# Side-chain changes in a minibinder against a Catenuloplanes barstar-domain protein

Target sequence: MTHVRPFLEVVVLDAVAASLRARGQRVVRLDASGWTEDGDFHREIAAALDFPDHYGGTLDALTDCLNDLVRQERAKDGLAVAFVGYDGFAEARPATARAALEIIGEWCAAAARHGQHLSCLVQPPIDAPA

Starting binder, 65 residues: SKRIKMLEEALEDPKLRKIVMKRLSGEVRIISGNPDDLEGIFSEDMQKDILKAMIKLLKEREAKQ

In silico complex, binder last:
Amino acid sequence: MTHVRPFLEVVVLDAVAASLRARGQRVVRLDASGWTEDGDFHREIAAALDFPDHYGGTLDALTDCLNDLVRQERAKDGLAVAFVGYDGFAEARPATARAALEIIGEWCAAAARHGQHLSCLVQPPIDAPA
Amino acid sequence: SKRIKMLEEALEDPKLRKIVMKRLSGEVRIISGNPDDLEGIFSEDMQKDILKAMIKLLKEREAKQ
């Protein structure tokens, strides 16, 4: 039965998050299970990461705001973004859901080059587009 | 349960812990700026903390049943 697997996946995600928090990192947990539109994603991540009020809700705007977080050193003590239930969003908006994770991956890599610790946890495990 | 017992054994056995942590890394997607973190998952202390948190959460679930 597949319903037990999502529970275990969330337990793993929450255990990792708890361990990061114990080490002083900030963990932002986003429940993606109700996201059916691009705007749901943009609204929730903008609120969670405190994007400016003029945030335009596009993937380009996301890239700009995430790069600003690196320049402002807002993750110097560590920051993780955790998505729970991302599969529904990926089914409803596959292009946006995949592109968002690619942008976040580039953000994490850029932060590492600047000595900042950024990570992202995704439940269920969703492969990146090729 | 068998899963809790295996996690408890992994706290004390580094070889089993490595196997268990590798399996757990497949249960969620982890995106990081350091590719080596994905292979090791985290320091030994972090791995133990993750296992302790999992044991706690799973025991709490079983107690509610």

The target is a barstar (barnase inhibitor) domain-containing protein from Catenuloplanes. The site combines a largely hydrophobic helical face, from target F7 to R23, with a strand around target C120 and V122. The binder lays its third helix along that face and pairs its own strand, R29 to I31, with the target's.

All structures and outcomes here come from computational prediction, with no laboratory measurement. Each mutant is made from, and compared with, the current lead, which at first is the starting design.

## M46I

M46I comes out behind in the prediction. In the binder's third helix, M46 packs against target S19, L20 and R23, whereas isoleucine keeps only R23. The shorter, branched side chain probably cannot reach as far across this patch. The salt bridge from binder E27 to target R5 also disappears.

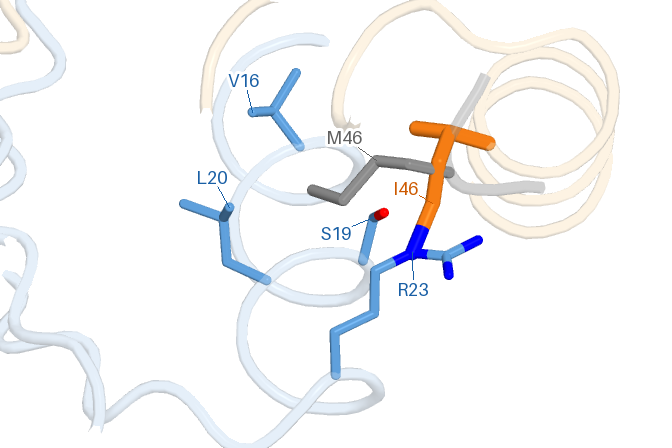
M46I beside target V16, S19, L20 and R23, with the old side chain in gray, the new one in orange and target residues in blue. In every panel, a dashed line is a polar contact in that particular model; only those that persist from model to model count as bonds in the text.

## M46D

Predicted affinity decreases with M46D. Aspartate forms a salt bridge with target R23, but binder D49 loses its own bridge to that arginine, and position 46 no longer packs on target S19 or L20. The mutant appears to trade one ion pair for another while giving up methionine's nonpolar reach.

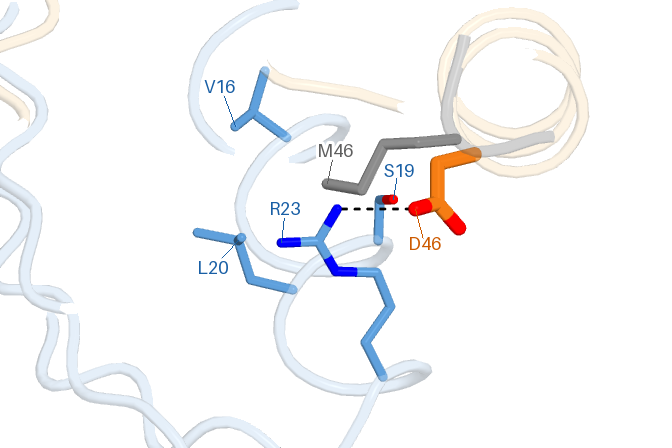
M46D with target V16, S19, L20 and R23.

## R3I

R3I leaves the prediction about level. Arginine and isoleucine both pack on target L8 from the binder's first helix, so the contact seems not to need a positive charge. The starting design remains the current lead.

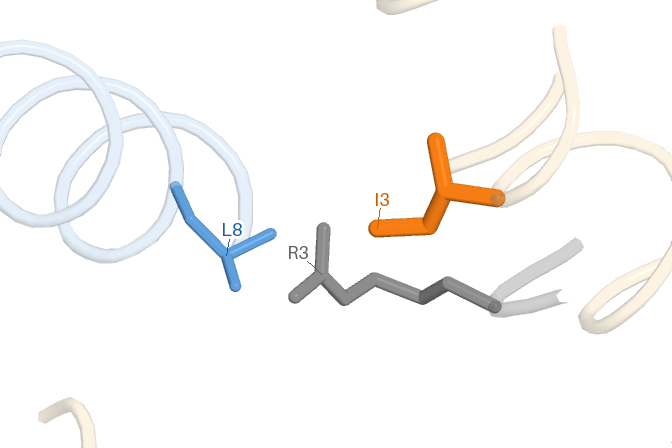
R3I with target L8.

## I50K

With I50K, predicted affinity decreases sharply. I50, in the binder's third helix, packs on target V16 and makes a backbone hydrogen bond with target S19. Lysine touches target A15 and V16 but lacks that bond, and binder M46 loses target L20 and R23. New hydrogen bonds from binder G33 and D37 do not compensate. A charged side chain on this hydrophobic face likely unsettles the helix's fit.

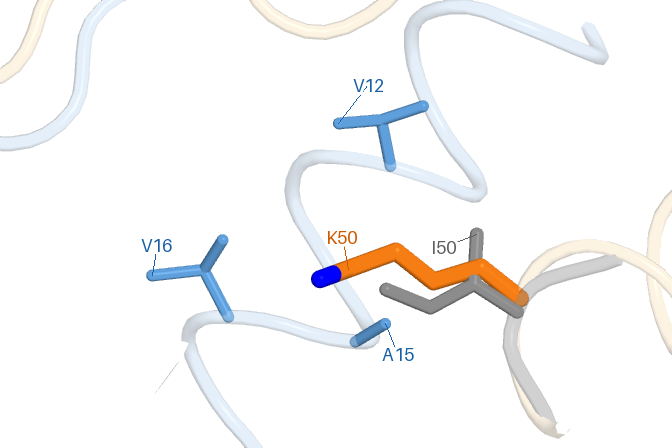
I50K with target V12, A15 and V16, the old binder laid onto the new pose.

## S32P

S32P comes out ahead in the prediction and becomes the current lead. In the loop just after the binder's strand, serine only grazes target C108, L118 and S119, while proline packs against C108 and S119. Its ring plausibly adds nonpolar surface and restrains the loop. Elsewhere, binder D49 gains a backbone hydrogen bond with target S19, and binder E27 loses both its salt bridge to target R5 and its closeness to the like-charged target E9.

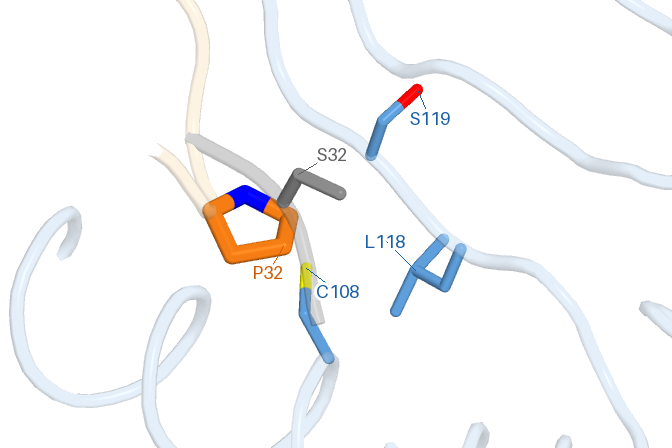
S32P with target C108, L118 and S119.

## M46I, second test

Made on the design carrying P32, M46I falls far behind in the prediction. Isoleucine again keeps only target R23, and this time binder D49 and I50 also lose their backbone hydrogen bonds with target S19. The repeat supports the inference that methionine's reach helps seat this part of the helix.

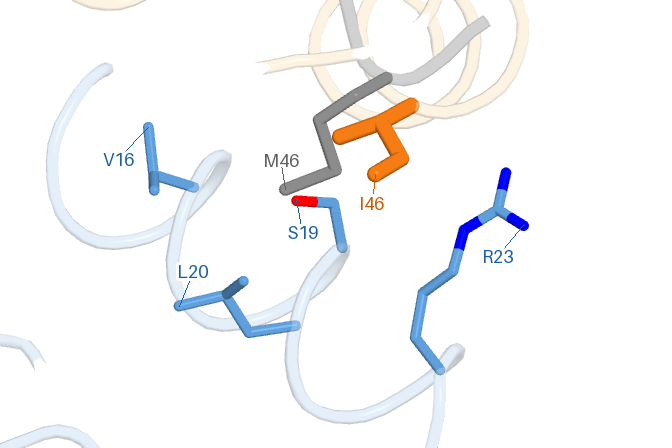
M46I, second test, with target V16, S19, L20 and R23.

## E27P

E27P brings a large decrease in predicted affinity. E27, at the end of the binder's second helix, packs on target V12, whereas proline touches target E9 instead. Proline also lacks a backbone amide hydrogen and may distort the helix as it leads into the strand.

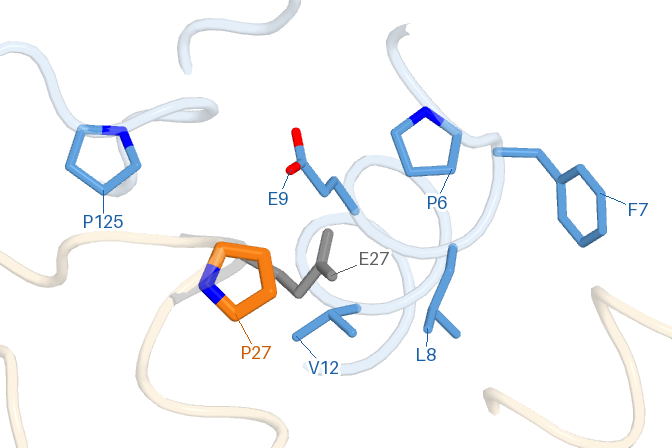
E27P with target P6, F7, L8, E9, V12 and P125.

## I31V

The prediction puts I31V far behind. Valine preserves the strand's backbone hydrogen bond with target C120 but loses isoleucine's packing on target L101, and neighbouring binder P32 loses target S119. Valine is just one carbon smaller, which suggests that the strand needs a closely fitting side chain here as well as backbone pairing.

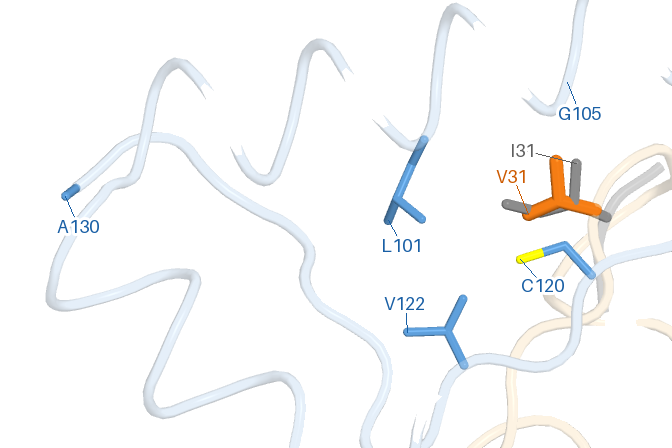
I31V with target L101, G105, C120, V122 and A130.

## D45K

Predicted affinity decreases with D45K. In the current lead, D45 of the third helix only brushes target R23, and lysine makes no lasting contact with the target. The backbone hydrogen bond between binder D49 and target S19 is lost. Direct contacts explain little, though a positive charge near the target's arginine may be unfavorable.

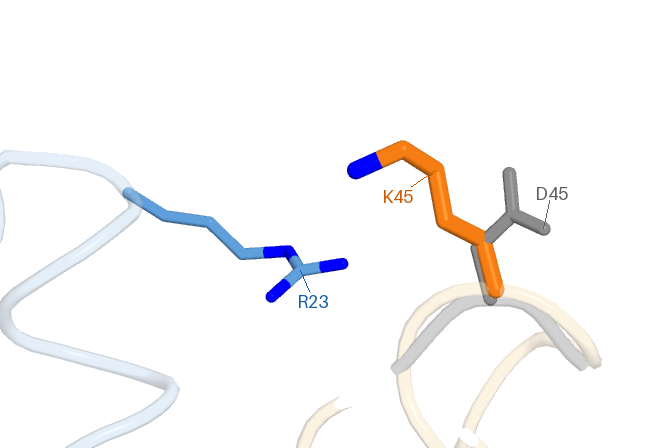
D45K with target R23.

## P35E

P35E comes out ahead in the prediction and joins S32P in the current lead. Neither proline nor glutamate at this binder loop position touches the target consistently, so the contacts do not explain the gain. An effect on loop shape or overall charge is possible.

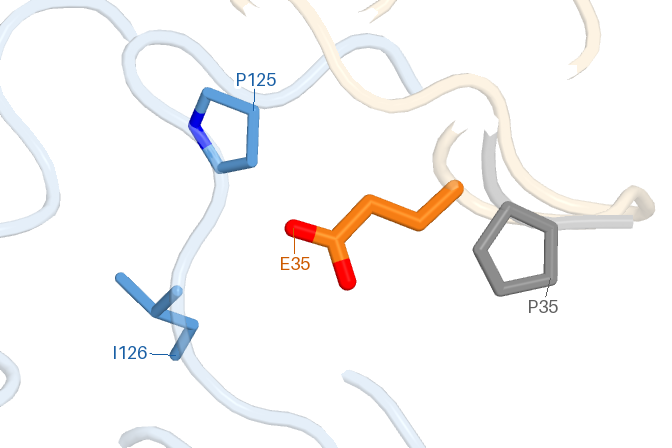
P35E with target P125 and I126.

## L57M

Predicted affinity is essentially unchanged by L57M, and the change is not kept. Late in the binder's third helix, both side chains pack on target V11, D14 and A15. These similarly sized hydrophobic residues seem interchangeable here.

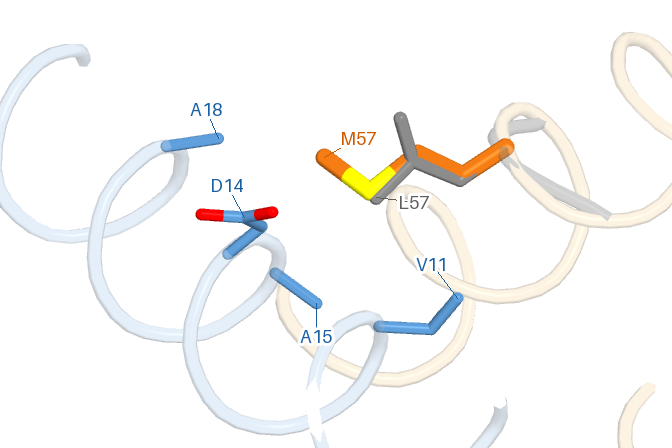
L57M with target V11, D14, A15 and A18.

## P32M

P32M decreases predicted affinity by a wide margin. Methionine keeps the contact with target S119 but loses target C108, and binder I31 no longer packs on target L101. Since proline outperforms both serine and methionine, its compact shape and constrained backbone probably matter more than hydrophobicity alone.

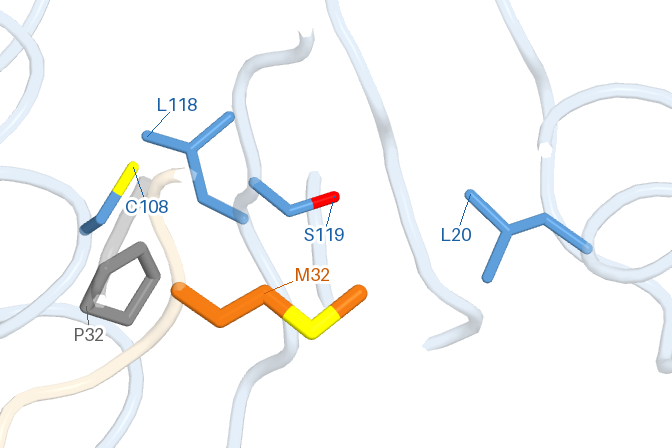
P32M with target L20, C108, L118 and S119.

## I30D/D49E/I50L

I30D/D49E/I50L lands far behind in the prediction, with no binding pose reliable enough to read new contacts from. In the current lead, binder I30 packs on target L121, D49 forms a salt bridge with target R23, and I50 packs on target V16. Placing aspartate against a leucine is a plausible cost, but the loss cannot be assigned to any one change.

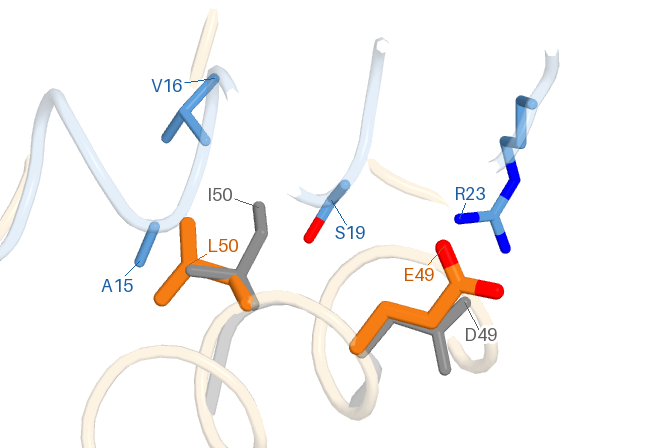
I50L and D49E with target A15, V16, S19 and R23, the mutant laid onto the earlier design's pose.

## G26R/R29M/A53N

Predicted affinity increases with G26R/R29M/A53N, and all three changes enter the current lead. In the second helix, R26 only skims target P125, as glycine did. In the strand, M29 retains the backbone hydrogen bond with target V122 and the contact with target P125, and adds packing on V122. In the third helix, N53 keeps alanine's contact with target A15, reaches target A18 and hydrogen bonds to target S19. The added packing and the polar pairing could each help, but no mutant separates the three changes.

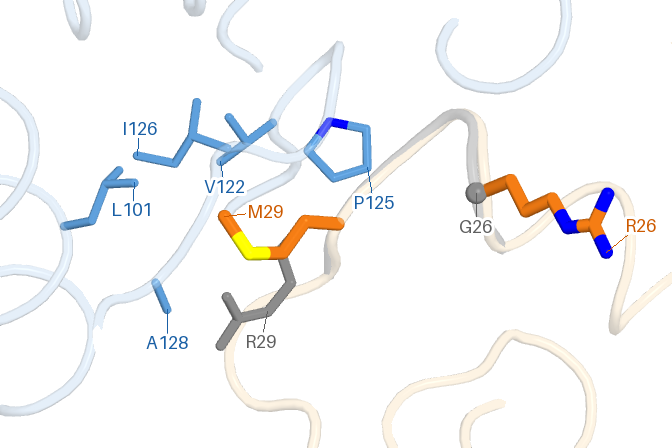
R29M and G26R with target L101, V122, P125, I126 and A128.

## V28A

V28A comes out far behind in the prediction. In the loop before the binder's strand, valine packs on target V12 and L13, while alanine makes only glancing contact with target P6, F7 and V12. Binder P32 also loses target S119. Removing two methyl groups likely leaves this hydrophobic spot underfilled.

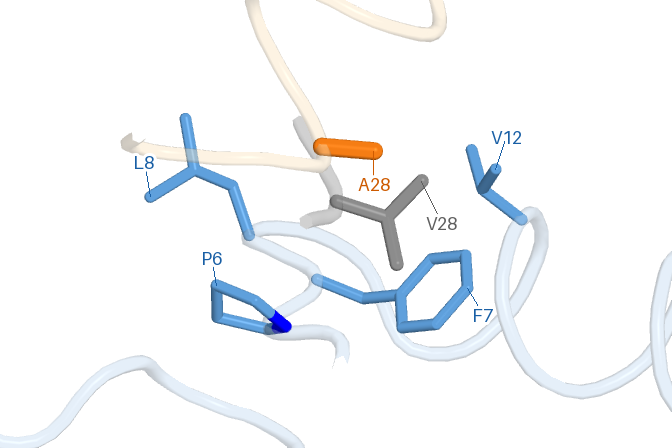
V28A with target P6, F7, L8 and V12, the old binder laid onto the new pose.

## L57Y

L57Y roughly ties with the current lead in the prediction and is not carried forward. Tyrosine keeps the contacts with target V11, D14 and A15 and extends to target A18. As with methionine, the position appears tolerant, and the extra contact brings no clear predicted benefit.

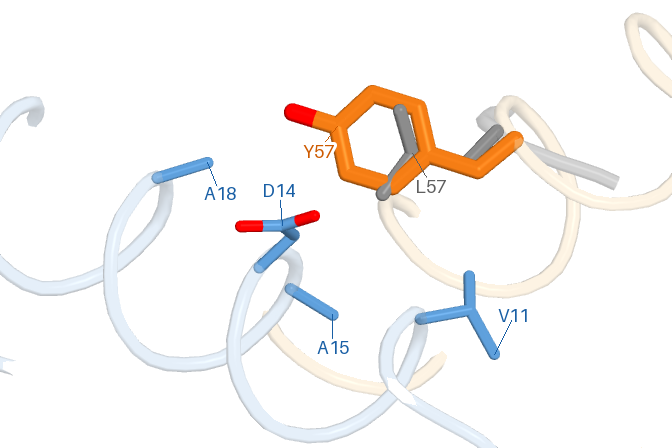
L57Y with target V11, D14, A15 and A18.

## Final design

The best design overall carries G26R/R29M/S32P/P35E/A53N. It comes out far ahead of the starting design in the prediction, and its interface is modelled with confidence.

Final binder: SKRIKMLEEALEDPKLRKIVMKRLSREVMIIPGNEDDLEGIFSEDMQKDILKNMIKLLKEREAKQ

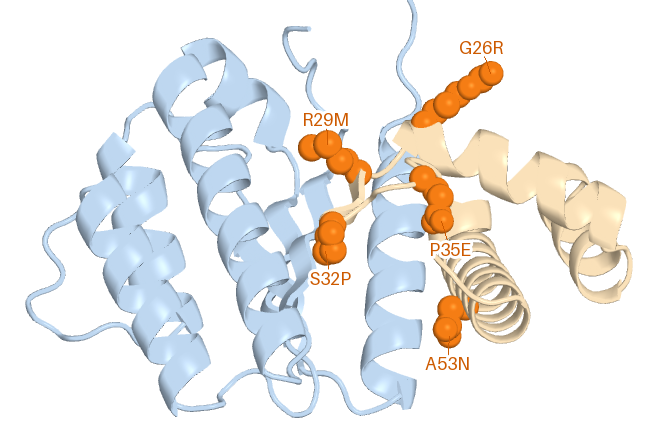
The whole final complex, with the target in pale blue, the binder in pale orange and side chains that differ from the start as orange spheres.

## What the target asks of a binder

The predictions favor a binder strand paired with target C120 and V122 and supported by closely fitting nonpolar side chains. These are binder V28 against target V12 and L13, I31 against target L101, and a compact, rigid P32 against target C108 and S119.

Along the target's helical face, they favor a long, flexible M46 spanning target S19, L20 and R23, and a hydrophobic I50 on target V16. The final model also places binder M54 on target V11, V12 and A15 and pairs binder D49 with target R23, though neither is tested alone. Binder R26, M29 and N53 are supported only as a set, and E35 is favored for reasons the contacts do not reveal. Binder positions 3 and 57 tolerate the substitutions tried.

The predictions argue against smaller side chains at binder positions 28 and 31, isoleucine or aspartate at 46, lysine at 45 or 50, methionine at 32 and proline at 27.